Mutating an antibody Fv against Psittacicella HPr

An arginine projects from a helix in the middle of this site, and the starting antibody surrounds it with aspartates and aromatic rings. The target is the phosphocarrier protein HPr from Psittacicella, possibly just one domain of it. Structures and binding changes alike are computed here, with nothing measured in the lab.

Target: MTVSKDLIITAPHGIHMRPATAFAKAAKEFESKVTITAAGETVSAKSPVKIISLNLAKDTAITLTCDGADEEKALETLSALINTLE

Starting Fv: VH: DVQLVESGGGLVQPGGSRKLSCSASGFTFSDYYMHWVRQAPEKGLEWVAYISRAGRLKYYADTVKGRFTISRDDPKNTLFLQMTSLRSEDTAMYYCVRDKDTRYEYGIDFWGQGTTLTVSS VL: DIVMTQATSSVPVTPGESVSISCRSSKSLQFLPGITALYWFLQRPGQSPQLLIYRASNRFSGVPDRFSGSGSGTAFTLTISRLEAEDVGVYYCMQDLDVPFTFGAGTKLELK

Folding the sequences together gives this model.
Amino acid sequence: MTVSKDLIITAPHGIHMRPATAFAKAAKEFESKVTITAAGETVSAKSPVKIISLNLAKDTAITLTCDGADEEKALETLSALINTLE
Amino acid sequence: DVQLVESGGGLVQPGGSRKLSCSASGFTFSDYYMHWVRQAPEKGLEWVAYISRAGRLKYYADTVKGRFTISRDDPKNTLFLQMTSLRSEDTAMYYCVRDKDTRYEYGIDFWGQGTTLTVSS
Amino acid sequence: DIVMTQATSSVPVTPGESVSISCRSSKSLQFLPGITALYWFLQRPGQSPQLLIYRASNRFSGVPDRFSGSGSGTAFTLTISRLEAEDVGVYYCMQDLDVPFTFGAGTKLELK
Repeated sequence: MTVSKDLIITAPHGIHMRPATAFAKAAKEFESKVTITAAGETVSAKSPVKIISLNLAKDTAITLTCDGADEEKALETLSALINTLE
Repeated sequence: DVQLVESGGGLVQPGGSRKLSCSASGFTFSDYYMHWVRQAPEKGLEWVAYISRAGRLKYYADTVKGRFTISRDDPKNTLFLQMTSLRSEDTAMYYCVRDKDTRYEYGIDFWGQGTTLTVSS
Repeated sequence: DIVMTQATSSVPVTPGESVSISCRSSKSLQFLPGITALYWFLQRPGQSPQLLIYRASNRFSGVPDRFSGSGSGTAFTLTISRLEAEDVGVYYCMQDLDVPFTFGAGTKLELK
């Protein structure tokens, strides 16, 4: 089973090195596979390098997907975190 | 001119508490991530913590997690480090460091003069 | 944690010579093609550290062109050509790829 949520990037400067590292670190706390999809490209959200490769600017639409035993907790926690990234 | 001026150090007994301050001037403080980095006497540099621009994200080195709290007061252009349960290994010069965090360029660029904390019986 | 290793702790130097300082990381610091999460700082005696090189090879504003950084992946070098007396001090490499951010132990340049 998988769970997903559509989100908008609110970080004023987009998701670059510091926010990407913060998100990836949080995602690694969960057993679930965590991915971000933007503009048809999907990457692991447990890799700061992969997140940065998506070039996520402010107001970019993404889909956050979690798949695993803790998928619902992961989705809830990580979607809330995305909204606090700077 | 960019300035970062730390204060609040001094002598503290083990188990004690202390709050360090860093006063910033010469730049728009709210545009920057801020860090604390420390240097024990005659030793190398150890990153301690950082705080994001709006203060919503805070990260700590494992050596201080649970004991130290980083915070900022942007109207006063001031960065803080609240320290509790201090140990002798926390003895160091503490530097306030700013971080531009721009895409594909430099982040950490300026360091304050430091304030010395000594944790000793 | 990413371990940063500066194998040489001290190098005696003479003004006018060229000197190279090495740094290794336990993990690749390549962030994107052409973007490497490596810094070089200089701490002169009695002073706080100052930025010299960011992203492995870029000189910070005001840093003389006798300072150059090179390397990629896990191996990095800071080279000082035509060393001047004011270049003495301790040189640190640092990575900012992942928290905790980590420094090398430092390489001290001191006049013979």

Antibody residues carry HC (heavy chain) or LC (light chain) and are numbered sequentially along each chain; unprefixed residues are the target's. That arginine, R18, starts out salt-bridged to HC D99 and LC D96. CDR-H2 holds the C-terminal E86, while CDR-L1 covers M17 and I52. Each variant is compared with the parent, the best design so far.

1. HC D101S/LC V99T scores above the starting Fv and becomes the parent. In CDR-H3, the serine still touches R18 and hydrogen bonds to H16, now through backbone. In CDR-L3, threonine keeps valine's backbone bond to K25 and adds another, as its hydroxyl allows. Either mutation could be responsible.

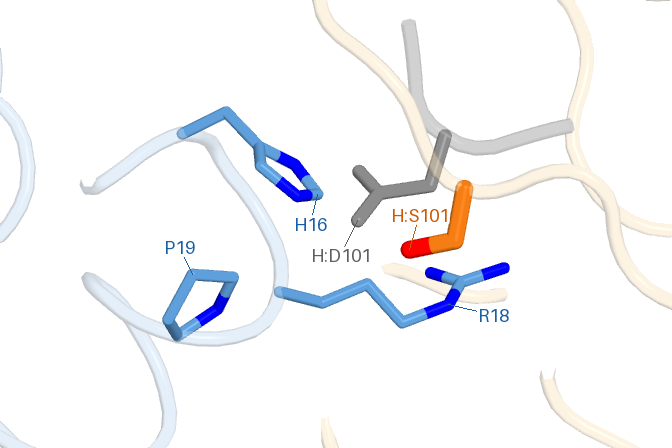
HC D101S beside H16, R18 and P19, with the old side chain gray, the new one orange and target residues blue. Dashes in these pictures mark polar contacts in a single prediction; the text counts only contacts that most of the models share.

2. HC R53K/LC D98S comes out behind in the prediction. The CDR-H2 lysine keeps one backbone bond to E86 but loses arginine's second bond and its packing on H13. LC S98 gives up a faint contact with T21 and K25, along with a negative charge near that lysine. Both losses are plausible causes.

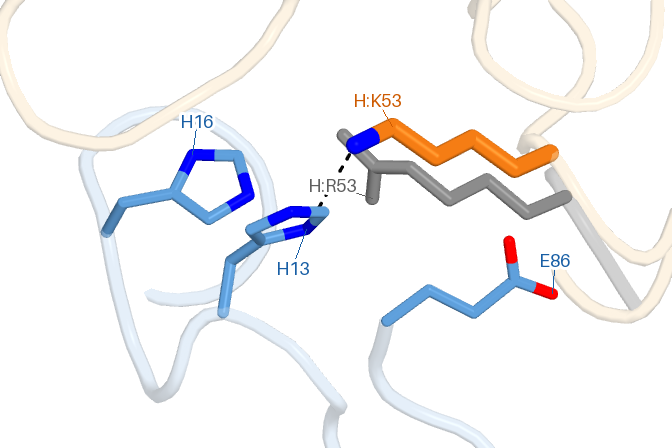
HC R53K with H13, H16 and E86.

3. HC G55N/R103S scores level with the parent. The asparagine hydrogen bonds to T84 and E86, but neighboring HC R56 loses its T84 packing and E86 salt bridge, so the changes may cancel. HC R103 only grazes the target here, and serine does even less.

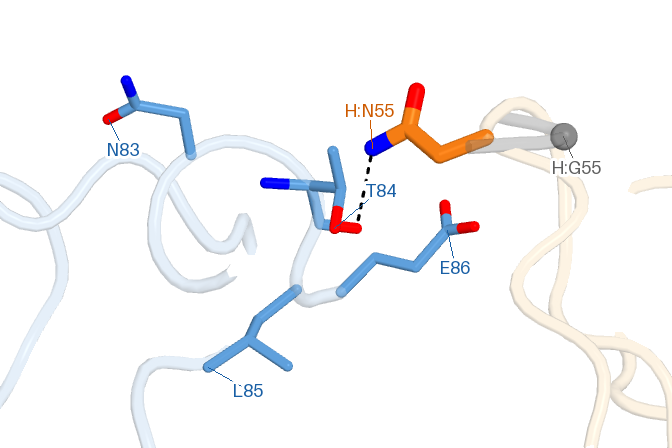
HC G55N near N83, T84, L85 and E86.

4. HC L57M/LC F101Y outperforms the parent in silico by a wide margin, and both mutations are kept. Leucine rests on T84 and L85; the longer, flexible methionine spans P19, L85 and E86, perhaps fitting that partly nonpolar surface better. LC Y101 packs against R18 as phenylalanine does. HC Y33 and HC R103 gain hydrogen bonds, while HC R53 and HC R56 each lose an interaction with E86. The credit belongs to the pair.

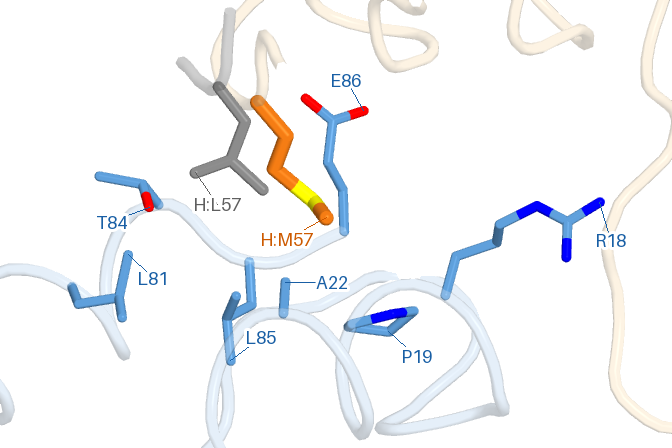
HC L57M among R18, P19, A22, L81, T84, L85 and E86.

5. HC R56K/Y59F makes no real difference in the prediction, so the parent stays. Lysine retains the T84 packing and backbone bond to E86 but drops the bond to T84. Phenylalanine stays on A22 and also reaches K25, suggesting that the HC Y59 hydroxyl is dispensable.

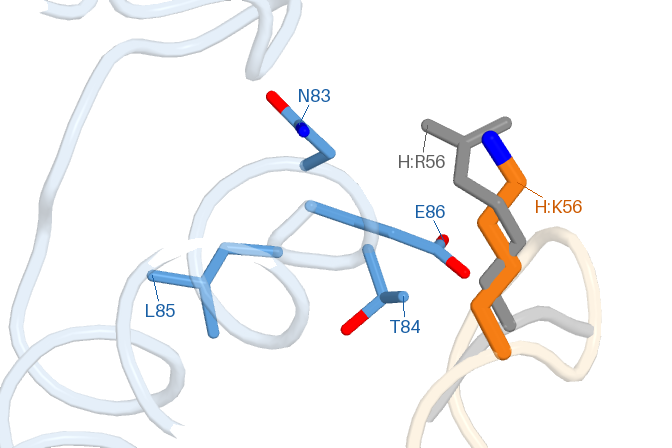
HC R56K alongside N83, T84, L85 and E86.

6. LC D96S/T99P scores far below the parent. Proline preserves the backbone bond to K25, but serine, short and neutral, loses both the salt bridge and the packing with R18. That makes LC D96S the likelier culprit, though this pair cannot establish it.

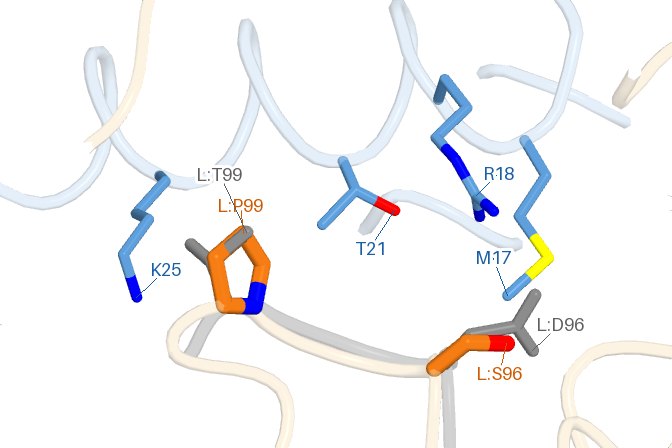
LC D96S/T99P with M17, R18, T21 and K25.

7. With HC Y50R/S101A, the design falls far behind in the prediction. A tyrosine that only brushes R18 becomes a positive charge close to it, where repulsion is expected. Alanine also lets go of R18, and contacts with I52 and K25 disappear elsewhere, so charge may not be the whole explanation.

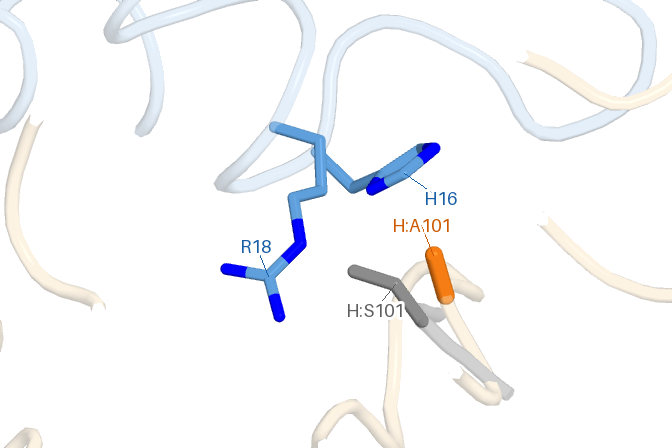
HC S101A next to H16 and R18.

8. HC Y33H/LC Y101F underperforms badly in silico. In the parent both rings lie against R18, and HC Y33 in CDR-H1 also packs on E86 and bonds to its backbone. The variant has no reliable modelled placement, so its contacts cannot be read. Earlier designs dock with LC F101, which points tentatively to HC Y33H.

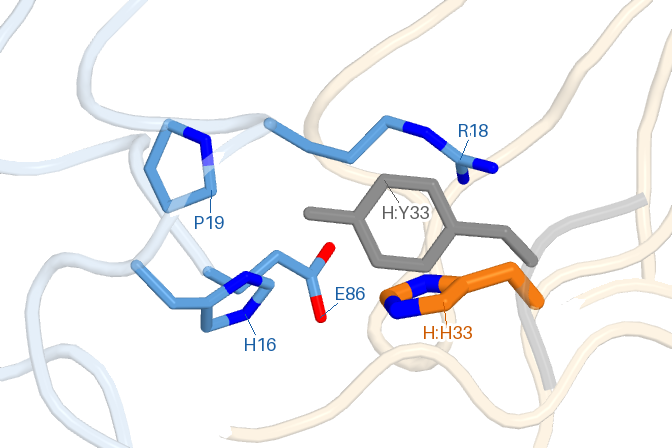
HC Y33H with H16, R18, P19 and E86.

9. HC R103G scores about even with the parent and is not kept. Removing this CDR-H3 side chain costs a hydrogen bond to the I52 backbone, while HC R53 regains one to E86. The I52 bond appears expendable.

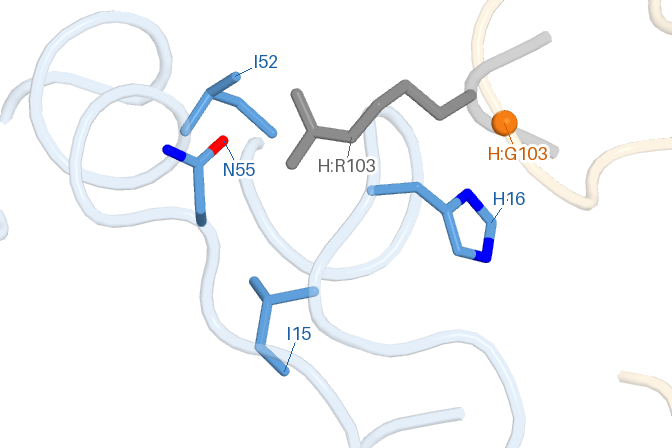
HC R103G near I15, H16, I52 and N55.

10. LC L32R comes out neither ahead nor behind in the prediction. Arginine's long stem packs on I52 as leucine does, and the residue adds a bond to that backbone. HC R103 loses its own bond there and HC S101 slips off R18, so this looks like an exchange.

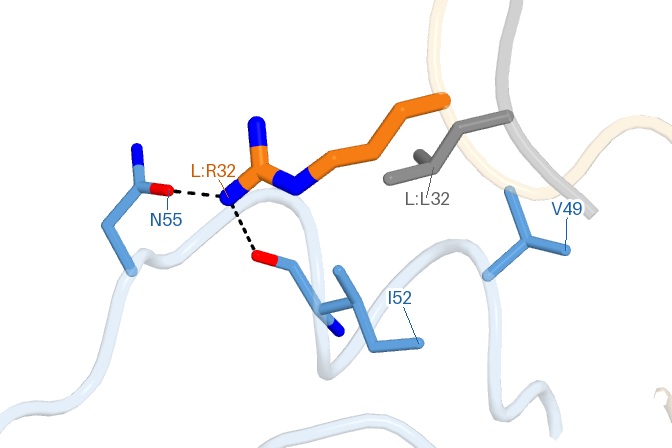
LC L32R beside V49, I52 and N55.

11. LC D96S alone scores far below the parent. Again the R18 salt bridge and packing vanish, this time with LC T99 intact. HC R103 also loses its I52 bond, but variant 9 tolerates that. The carboxylate's pairing with R18 therefore seems central.

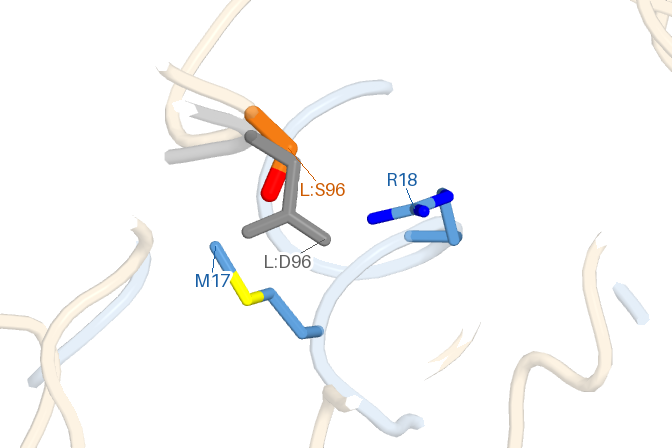
LC D96S facing M17 and R18.

12. LC F31W underperforms the parent in silico. Tryptophan keeps phenylalanine's contacts with M17 and I52 and extends to P48 and V49. The contacts do not explain the decline; the larger ring may simply fit this hydrophobic patch less comfortably.

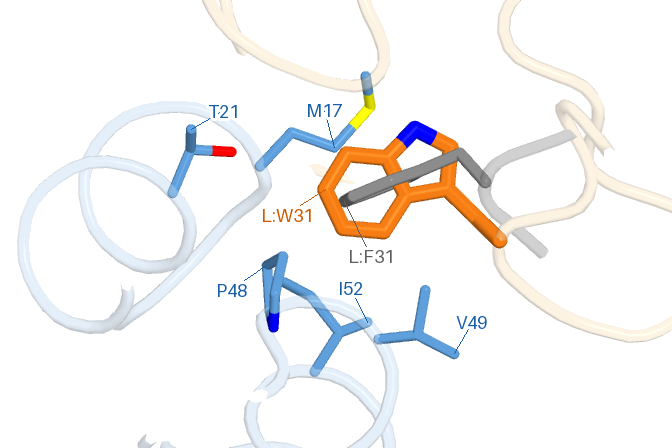
LC F31W against M17, T21, P48, V49 and I52.

13. For HC S101N the prediction is essentially unchanged, and serine stays. Asparagine keeps the R18 packing and adds packing and hydrogen bonds to H16, but HC R103 and LC L32 lose their hold on I52. Either small polar side chain seems acceptable.

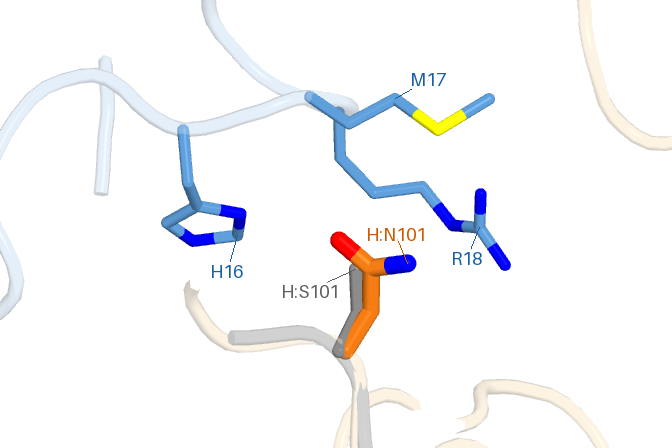
HC S101N with H16, M17 and R18.

14. HC R53Y comes out ahead in the prediction and is the new parent. Tyrosine retains the H13 packing and backbone bond to E86, while also packing on E86 and hydrogen bonding to H16. HC R56 gains bonds to T10 and N83, although I52 contacts thin out. A rigid ring with a polar tip probably suits the space by these histidines.

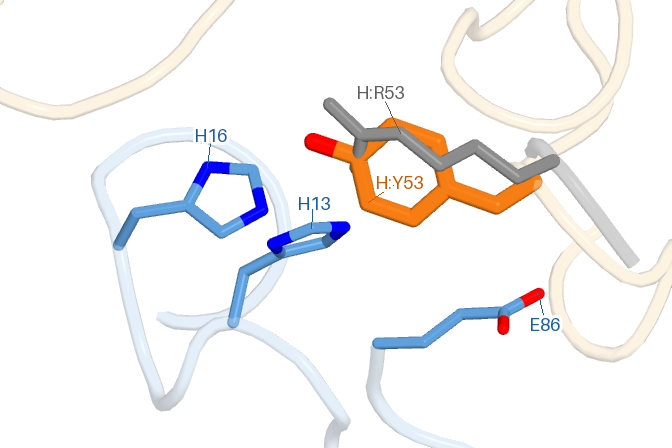
HC R53Y among H13, H16 and E86.

15. HC R56Y/I108D scores below the parent. Tyrosine still lies on T84 and E86 but lacks arginine's bonds to T10 and the backbone of N83, T84 and L85, having no comparable spread of donors. Aspartate makes no lasting target contact, whereas isoleucine grazes R18. Either change could contribute.

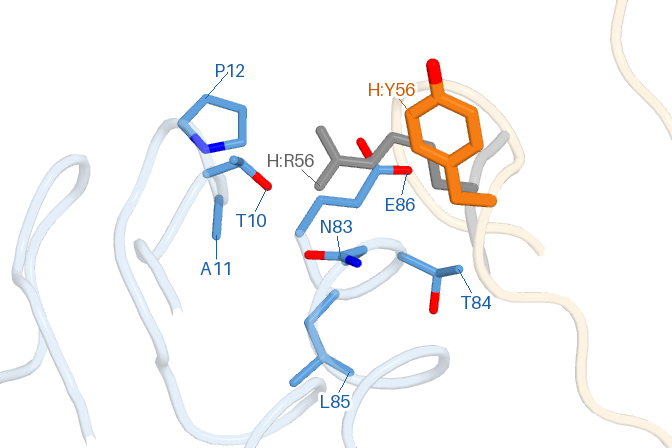
HC R56Y with T10, A11, P12 and N83 through E86.

16. HC Y53T/LC F31W trails the parent in silico. Threonine bonds to E86 but loses tyrosine's contacts with H13 and H16, and HC R56 releases T10 and N83. Tryptophan misses V49, which LC F31 reaches in this parent. Since LC F31W scores lower alone in variant 12, the threonine's share is unclear.

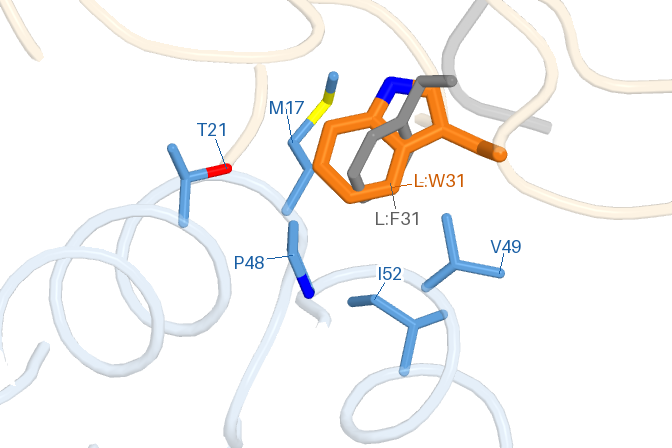
LC F31W near M17, T21, P48, V49 and I52.

17. HC I108V ties with the parent in the prediction and is not adopted. Both side chains only skim R18 from CDR-H3, so trimming a methyl group plausibly matters little. New bonds from HC R56 to E86 and HC R103 to I52 bring no evident benefit.

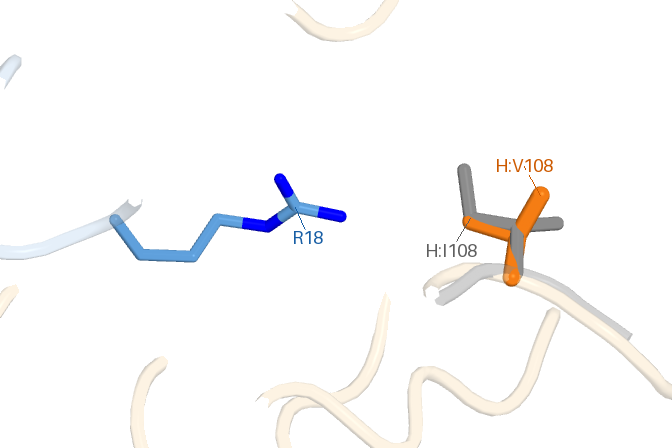
HC I108V near R18.

18. HC M57W/S101H scores far below the parent. Tryptophan leaves P19 and E86 for A22, L81 and T84, keeping L85, while HC R56 loses its bonds to T10, N83 and L85. Histidine keeps the backbone bond to H16 and presses on M17 and R18. Added bulk at either position may disturb the fit.

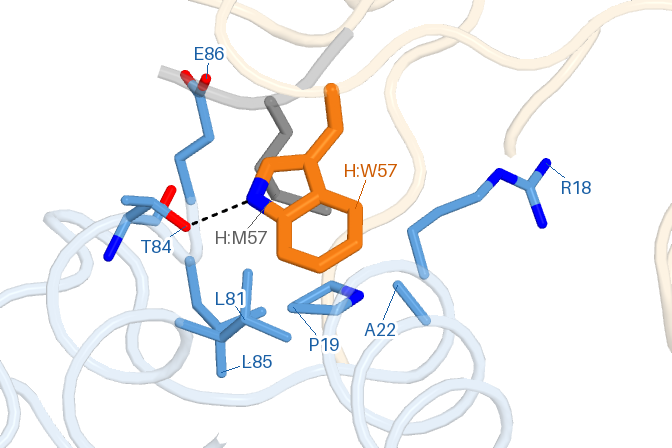
HC M57W among R18, P19, A22, L81, T84, L85 and E86.

The best design overall is variant 14, carrying HC R53Y/L57M/D101S and LC V99T/F101Y. It scores far above the starting Fv, with a confidently predicted interface.

Final Fv: VH: DVQLVESGGGLVQPGGSRKLSCSASGFTFSDYYMHWVRQAPEKGLEWVAYISYAGRMKYYADTVKGRFTISRDDPKNTLFLQMTSLRSEDTAMYYCVRDKSTRYEYGIDFWGQGTTLTVSS VL: DIVMTQATSSVPVTPGESVSISCRSSKSLQFLPGITALYWFLQRPGQSPQLLIYRASNRFSGVPDRFSGSGSGTAFTLTISRLEAEDVGVYYCMQDLDTPYTFGAGTKLELK

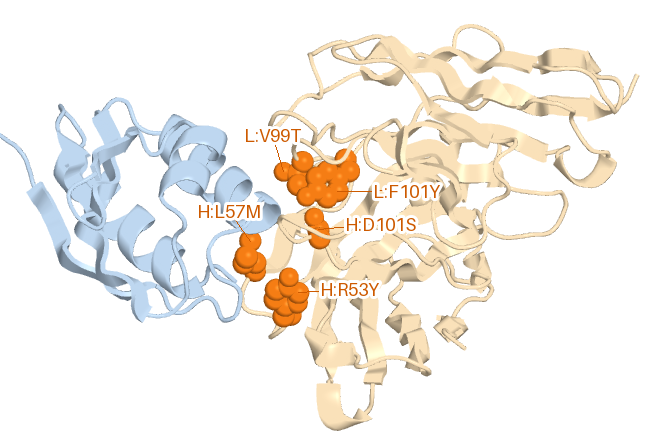
The final complex, with the target pale blue, the antibody pale orange and side chains that differ from the start as orange spheres.

The predictions favor surrounding R18 with acids and aromatic rings. LC D96 has the clearest support, accompanied by HC D99, HC Y33 and LC Y101. Around H13, H16 and the C-terminus, they favor HC Y53, flexible HC M57 and hydrogen bond donors such as HC S52 and HC R56, with a small polar residue at HC 101. The patch of M17, P48, V49 and I52 prefers phenylalanine to tryptophan at LC 31, and K25 is met by LC D98 and LC T99. HC 103 and LC 32 look tolerant.

Above all, the predictions argue against removing the LC D96 carboxylate. On the less direct evidence of paired mutations, they also discourage a positive charge beside R18, histidine at HC 33, and bulky rings at HC 57 and HC 101 together.